The target is a type-4 uracil-DNA glycosylase from Burkholderiales, or possibly one domain of it. Enzymes of this family remove uracil from DNA.

The site combines an exposed strand edge with neighboring helices and loops. A 74-residue minibinder starts with its first strand along that edge and its third helix against a target helix. Every structure and binding effect described here is predicted by computation, not measured.

Target sequence: MAATQQPGFDLDQEPASLDECRRCPLWKDATQAVPGAGPRHAPLMIVGEQPGDQEDLQGKPFVGPAGAMLDRALEEAGVERKEVYVTNAVKHFKWEPRGKRRMHKSPARREVDACHYWLDIESGKIEPKVIVALGATALKAVLQGSGAKLQASMGHAIAQGSRVPAYCAR

Starting binder sequence: QRPVYVFVIEFDHFVDKDDISEEEKKRIIEELKKVIPDEELFNLVKRLFLAFWKIAKEKGHTGFFPFLKFIKNQ

In silico complex, binder last:
Amino acid sequence: MAATQQPGFDLDQEPASLDECRRCPLWKDATQAVPGAGPRHAPLMIVGEQPGDQEDLQGKPFVGPAGAMLDRALEEAGVERKEVYVTNAVKHFKWEPRGKRRMHKSPARREVDACHYWLDIESGKIEPKVIVALGATALKAVLQGSGAKLQASMGHAIAQGSRVPAYCAR
Amino acid sequence: QRPVYVFVIEFDHFVDKDDISEEEKKRIIEELKKVIPDEELFNLVKRLFLAFWKIAKEKGHTGFFPFLKFIKNQ
């Protein structure tokens, strides 16, 4: 018997593949799940929030506008994208219609938590030395990983002149 | 066991009307160096930081910059 869960969630599911994943309800309106991509043992892992419209349609991470920005950043840093593992905290595009467009919506905490099943597997398989979280949603997902120990937190919101305080997790 | 370093990069923050000073940029890099003892990893993170900074400026988001967050395993 599955544990008590909110409608559309099955947190006890251990799916064999992303295509079979029904841990959260986001699969219902997405075209497909979008897996992470990159080599095993990549020293650098990039984690975004979720697939966008183009990623959803193509089934590949970081191929839309965010992907173009990432490509430019990696090129500027002298990093070959093919040597980087790229993924998202949530593997299904969450969106709402706006006329003819599909506008993305931020994933709910419970959706990110449900999808962390995959991010945890990716982190264990790839064993990166550096993880770059693109945005707060991705950061929360990455920090949720078991075995990670938050030693220090250093953040700087330069646009507002504030800093994120350091803290230790666990 | 080896530490895993986690960094946050955010775009589309409220734009500071002034660009970040070279002194503030230098200070951020010095803080990174204190946290990341591995020289190769420090240089990788430094290059990523500067790369994302440049792109944010090109898109007209002057004066905002990514957060850096570090996690070390035992």

## Step 1: Around the fourth helix

What does F67G/K69F/K72D do to predicted affinity? The binder's Lys69 rests on target Leu143, while its Phe67 and Lys72 only graze the target.

Nothing meaningful; predicted affinity holds steady. The pose shifts and Phe69 meets target Leu139 and Val164, but the binder's first strand loses some packing. Gains and losses may cancel, and the starting design stays.

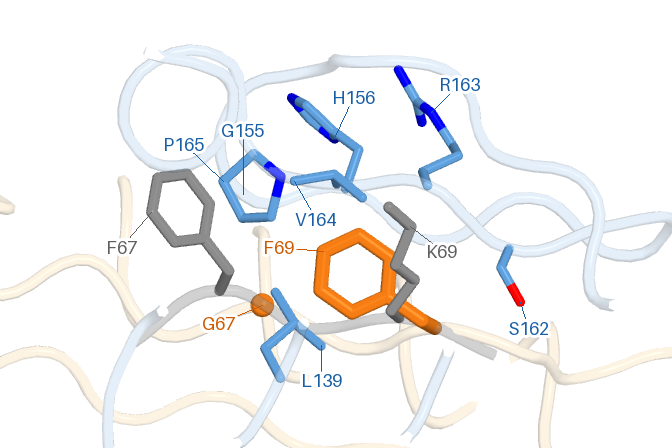
K69F and F67G near target Leu139 and Val164, with the old binder laid onto the new pose; old side chains are gray, new ones orange and target residues blue. In every panel, a dashed line is a polar contact in that particular model; a bond that most other predictions lack is treated as absent in the text.

## Step 2: Three helices

Can you tell whether E24I/A51T/L68H improves computed affinity? The binder's Ala51 sits against target Ala73, Glu76 and Ala77. Its Leu68 brushes target Ser153, and its Glu24 has no lasting contact.

No, predicted affinity drops. Ile24 reaches target Val164, but Thr51 lacks the Ala77 contact and binder Lys54 stops packing against target Glu76. Branched threonine may crowd the closely fitted helices, though its effect is not isolated.

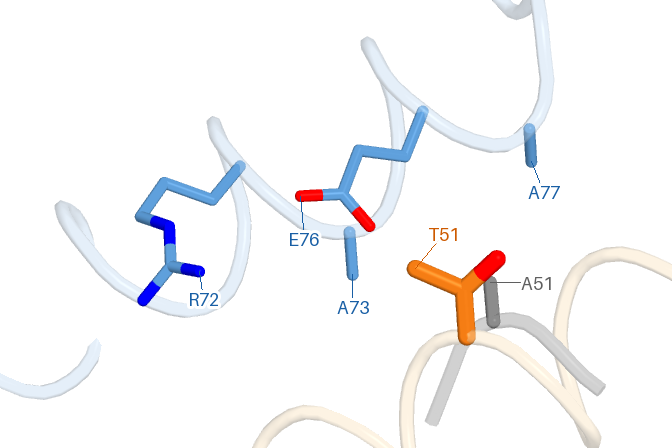
A51T beside target Ala73, Glu76 and Ala77.

## Step 3: Positions 2 and 65

Briefly: R2Y/F65K and modelled binding? The binder's Arg2 lies near the like-charged target Lys129, and its Phe65 skims target Ile158.

No predicted effect. Tyr2 lies against Lys129 without the repulsion, while Lys65 finds no stable partner. Relieving that charge conflict seems worth little in this combination.

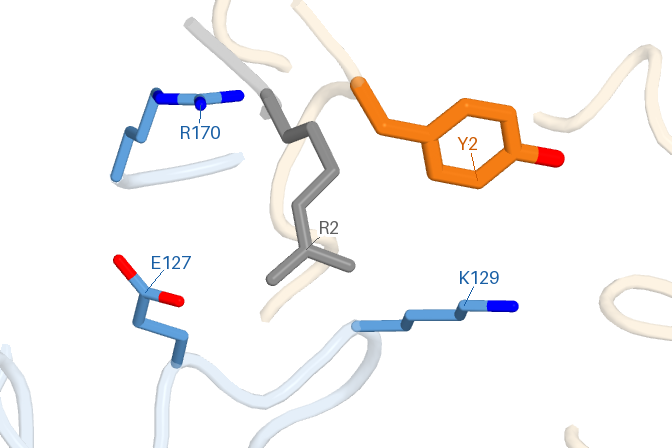
R2Y beside target Glu127, Lys129 and Arg170.

## Step 4: The first strand

True or false: the V4T/V8Y variant is predicted to bind less tightly than the best design so far. The binder's Val4 touches target Ile131, and its Val8 touches target Gly135 and Leu139.

False; predicted binding is roughly equal. Thr4 adds a hydrogen bond to the backbone of target Pro128, and Tyr8 extends to target Ala136. Lost packing at binder Glu31 and Ala51 may offset these additions.

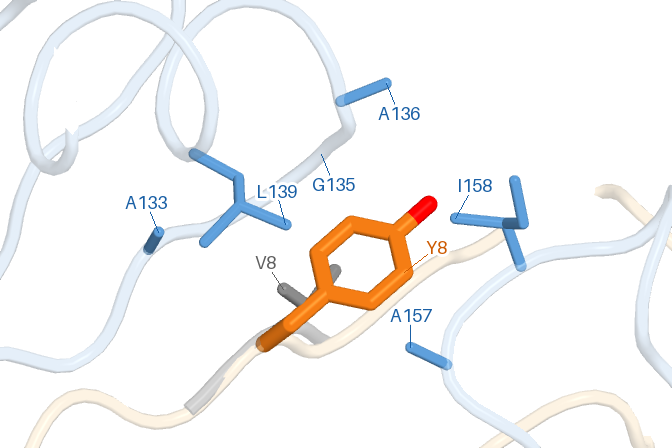
V8Y beside target Gly135, Ala136 and Leu139.

## Step 5: Positions 48 and 70

In which direction does L48I/F70W push computed binding? The binder's Leu48 nestles against target Leu44 and Ala77, and its Phe70 against target Met154.

Nowhere; predicted binding stays put. Ile48 keeps only Leu44, and Trp70 merely brushes target Leu150. The lost contacts appear dispensable here.

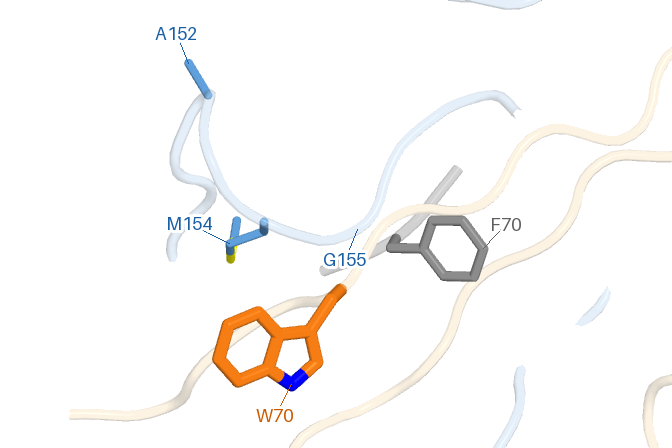
F70W near target Ala152, Met154 and Gly155.

## Step 6: Removing and adding tyrosines

Would Y5T/F67Y/L68Y make predicted binding weaker or stronger? The backbone of binder Tyr5 hydrogen-bonds to target Lys129 and Ile131, while binder Phe67 and Leu68 make only glancing contacts.

Probably neither; the predictions are roughly equal. Thr5 keeps the same bonds, which need no particular side chain, and neither new tyrosine settles onto the target.

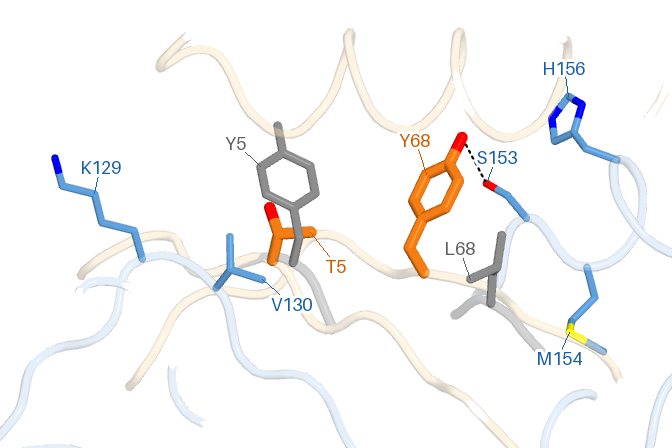
Y5T and L68Y with target Lys129, Val130 and His156.

## Step 7: A ring and two charges

What does F7M/E58R/K69E do to modelled affinity? The binder's Phe7 rests on target Val130, with backbone bonds to target Ile131 and Ala133. Its Glu58 forms a salt bridge with target Arg72, and its Lys69 touches target Leu143.

Predicted affinity holds steady. Met7 keeps the backbone bonds and moves onto target Val132, while both reversed charges lose contact. The salt bridge seems inessential, and the starting design still stands.

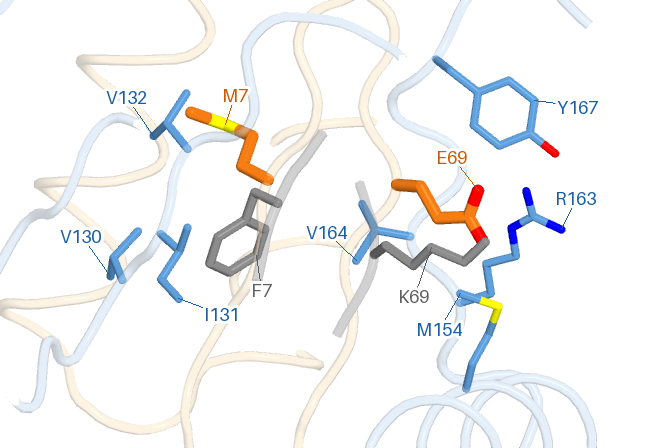
K69E and F7M with target Val130, Ile131, Val132 and Val164.

## Step 8: Two phenylalanines

Does F7L/F65K improve computed affinity? The binder's Phe7 leans on target Val130 from within the paired strand, and its Phe65 lightly touches target Ile158.

Yes, predicted affinity improves, and both mutations carry forward. Leu7 keeps the backbone bonds and meets target Val132, as binder Phe52 now does too. Lys65 has no regular contact.

Leucine may let the strand and helix seat better together. Yet Met7 also reached Val132 without a gain, and F65K appeared in the neutral step 3, so the credit is uncertain.

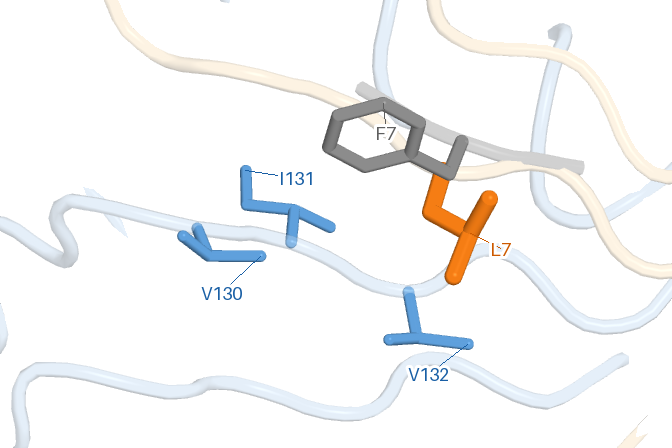
F7L beside target Val130, Ile131 and Val132.

## Step 9: Positions 58, 67 and 70

Briefly: E58M/F67L/F70Y and modelled binding? Binder Glu58 pairs with target Arg72, while binder Phe67 and Phe70 now have no steady contact.

No predicted effect, so the step 8 design stays. Met58 only grazes Arg72, and the other two remain unengaged. Again, the salt bridge looks optional.

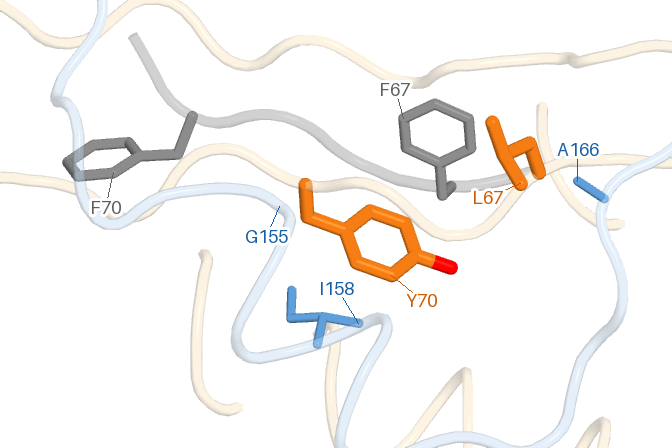
F70Y and F67L near target Gly155, Ile158 and Ala166, with the old binder laid onto the new pose.

## Step 10: The strand and the far end

True or false: V8F/K69Y/N73R is expected to bind less tightly than the best design so far. Binder Val8 and Lys69 both touch target Leu139, and binder Asn73 has no settled partner.

False; it is predicted to bind more tightly, and all three mutations are kept. Phe8 spreads over target Gly135, Ala136 and Leu139, Tyr69 covers target Leu139 and Leu143, and Arg73 brushes target Glu127 and Pro128.

The two rings plausibly bury more of this nonpolar patch together. Earlier variants with a ring at just one of these positions gained nothing, though they carried other changes.

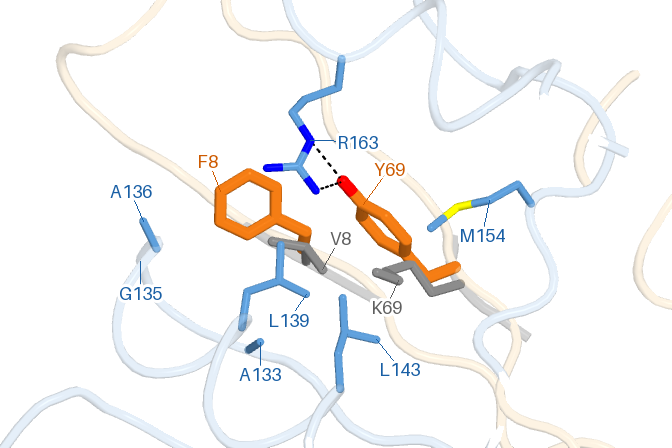
K69Y and V8F with target Gly135, Ala136, Leu139 and Leu143.

## Step 11: The third helix and both ends

In which direction does P3W/F52A/Q74D push computed binding? Binder Phe52 lies against target Ala73, Val132 and Leu134, while binder Pro3 and Gln74 make only faint contacts.

Downward, by prediction. Ala52 and Asp74 have no lasting contacts, and Trp3 only skims target Lys129. The likeliest cause is the hydrophobic gap left by the ring at 52.

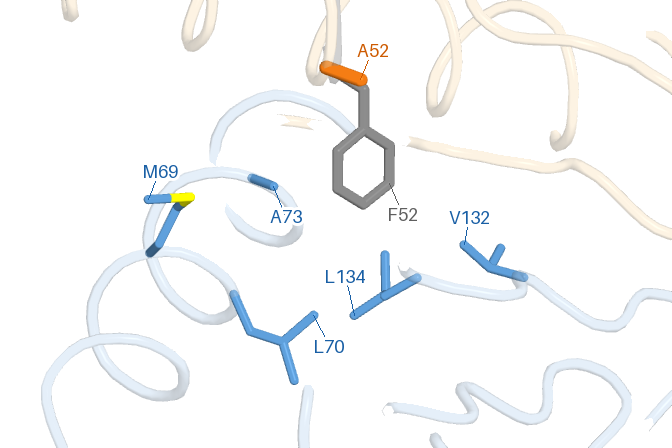
F52A facing target Ala73, Val132 and Leu134.

## Step 12: Positions 9, 32 and 54

Is I9K/L32M/K54D predicted to bind more weakly or more strongly? Binder Ile9 touches target Leu134 and forms backbone bonds with target Ala133 and Gly135. Binder Leu32 meets target Ile158, and binder Lys54 forms a salt bridge with target Glu76.

Much more weakly, the prediction says. Lys9 and Met32 lose contact, Asp54 faces the like-charged Glu76, and strand pairing also frays at binder Tyr5 and Leu7. A charge at nonpolar position 9 and repulsion at 54 could both contribute.

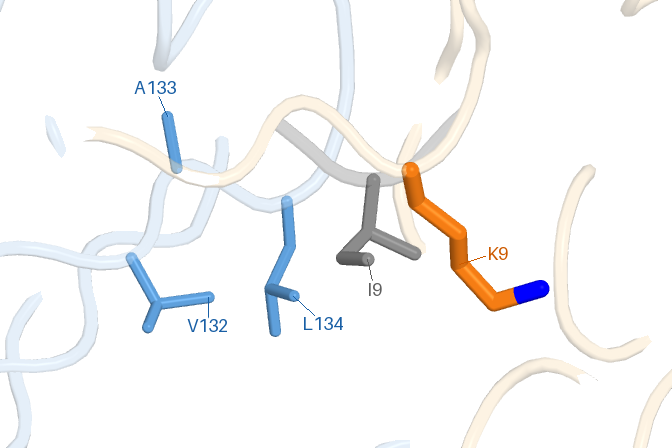
I9K near target Val132, Ala133 and Leu134.

## Step 13: Positions 12, 66 and 70

What does D12L/P66A/F70G do to modelled affinity? Binder Asp12 has no steady contact, binder Pro66 grazes target Ile158 and Ala159, and binder Phe70 rests on target Ser153 and Gly155.

It raises predicted affinity, making this the best design so far. The new residues hardly engage the target, with only Gly70 brushing target His104. In the shifted pose, however, binder Val4 and Val6 gain backbone bonds to target Ala169 and Tyr167, so the first strand pairs on both sides.

The binder's fourth helix now lies against target Leu134 and Gly135, and its tail reaches His104. Replacing proline and adding glycine may permit this rearrangement, but no mutation is tested alone.

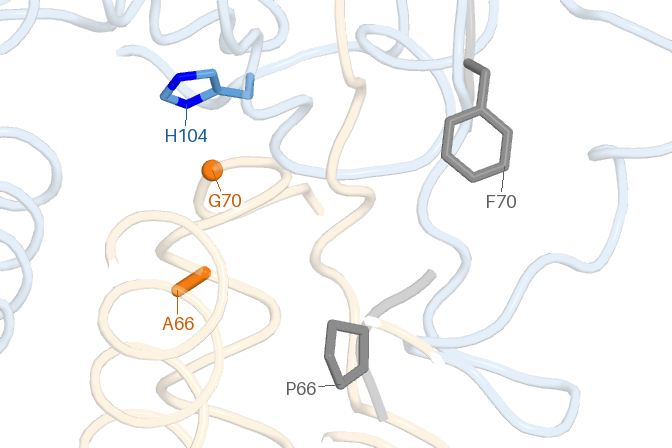
F70G and P66A with target His104, the old binder laid onto the new pose.

## Step 14: The strand and the tail

Does V6E/R73M/Q74W improve computed affinity? Binder Val6 sits against target Val142 and Tyr167 and bonds to the latter's backbone. Binder Arg73 touches target Glu96, and binder Gln74 is unengaged.

No, predicted affinity drops sharply, and the binder takes a different pose. Glu6 merely skims target His156, and neither tail residue holds a contact. The cost of burying a carboxylate in valine's nonpolar place probably dislodges the strand.

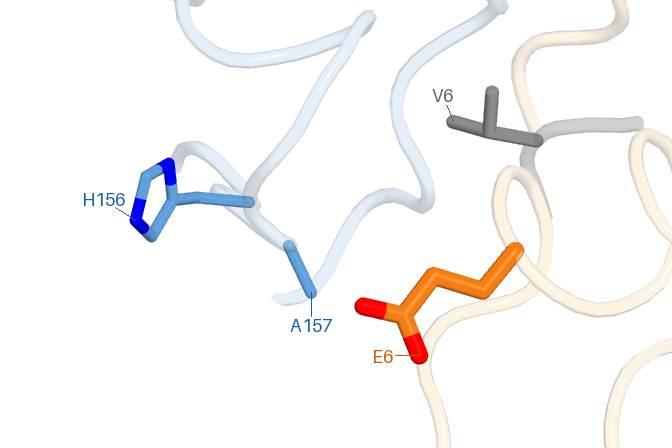
V6E near target His156 and Ala157, with the old binder laid onto the new pose.

## Step 15: Positions 31 and 69

Briefly: E31Y/Y69M and modelled binding? Binder Glu31 grazes target Ile158. Binder Tyr69 rests on target Gly135 and hydrogen-bonds to the backbone of target Ala136.

The pair impairs predicted binding. Tyr31 gains contacts with target Val164 and Ala166, and Met69 moves to target His104, but binder Phe11 and Phe49 lose Val164. Either that displacement or the loss of Tyr69's hydrogen bond may outweigh the additions.

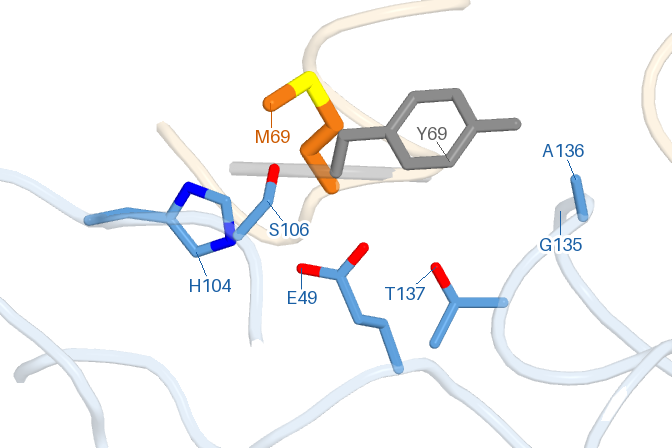
Y69M among target His104, Gly135 and Ala136.

## Step 16: Positions 7, 14 and 49

True or false: L7W/F14L/F49I is expected to bind less tightly than the best design so far. Binder Leu7 touches target Val132 and forms backbone bonds with target Ile131 and Ala133. Binder Phe14 and Phe49 both meet target Val164, and Phe14 also touches target Arg163.

True, it is predicted to bind far less tightly. Trp7 ends up on target Val142 and Leu143 without those backbone bonds, and Leu14 and Ile49 lose contact. Tryptophan may be too bulky for a place that accepts phenylalanine, methionine and leucine, though the two lost rings could matter too.

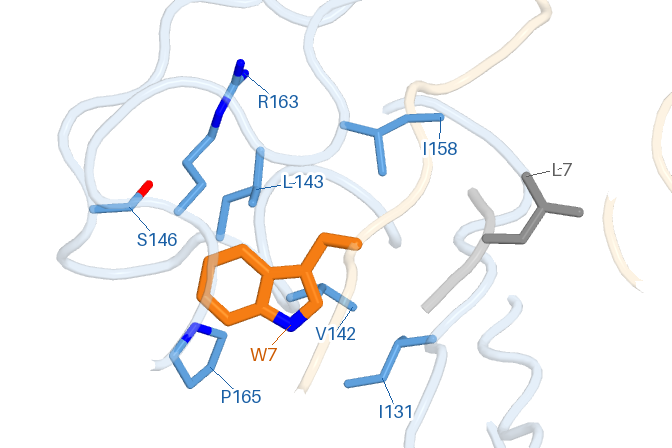
L7W beside target Ile131, Val142 and Leu143, with the old binder laid onto the new pose.

## What the target asks of a binder

The best design overall comes from step 13 and combines F7L/V8F/D12L/F65K/P66A/K69Y/F70G/N73R. Its interface is confidently modelled, and it is predicted to bind far better than the start.

Final binder sequence: QRPVYVLFIEFLHFVDKDDISEEEKKRIIEELKKVIPDEELFNLVKRLFLAFWKIAKEKGHTGFKAFLYGIKRQ

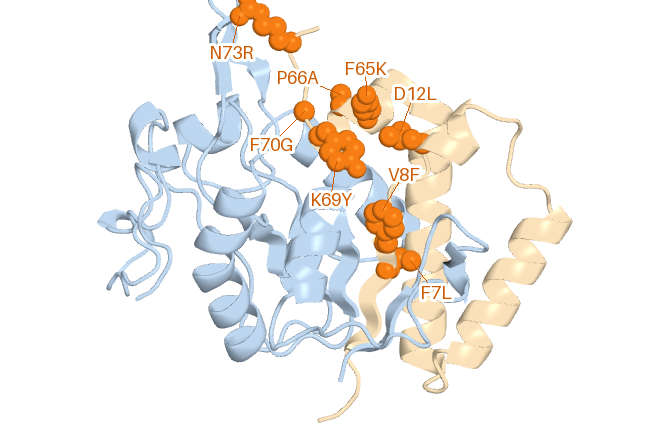
The whole final complex, with the target pale blue, the binder pale orange and side chains that differ from the start as orange spheres.

The predictions favor a strand at binder positions 4 to 9, paired with target residues 129 to 135 on one side and Tyr167 and Ala169 on the other. It does best with nonpolar side chains: valine at 6, leucine at 7, phenylalanine at 8 and isoleucine at 9.

In the binder's third helix, they favor small Ala51, large hydrophobic Phe52 and positive Lys54 opposite target Glu76, while the salt bridge at 58 seems optional. Binder Phe11, Phe14 and Phe49 gather around target Val164. Binder Tyr69 supplies a ring and a hydrogen bond near target Gly135 and Ala136, with small residues at binder positions 66 and 70.

The predictions argue against charges at binder positions 6 and 9, tryptophan at 7, threonine at 51, alanine at 52, an acid at 54 and the loss of the rings at 14, 49 and 69. Each of these was tried alongside other mutations, so the individual lessons remain inferences.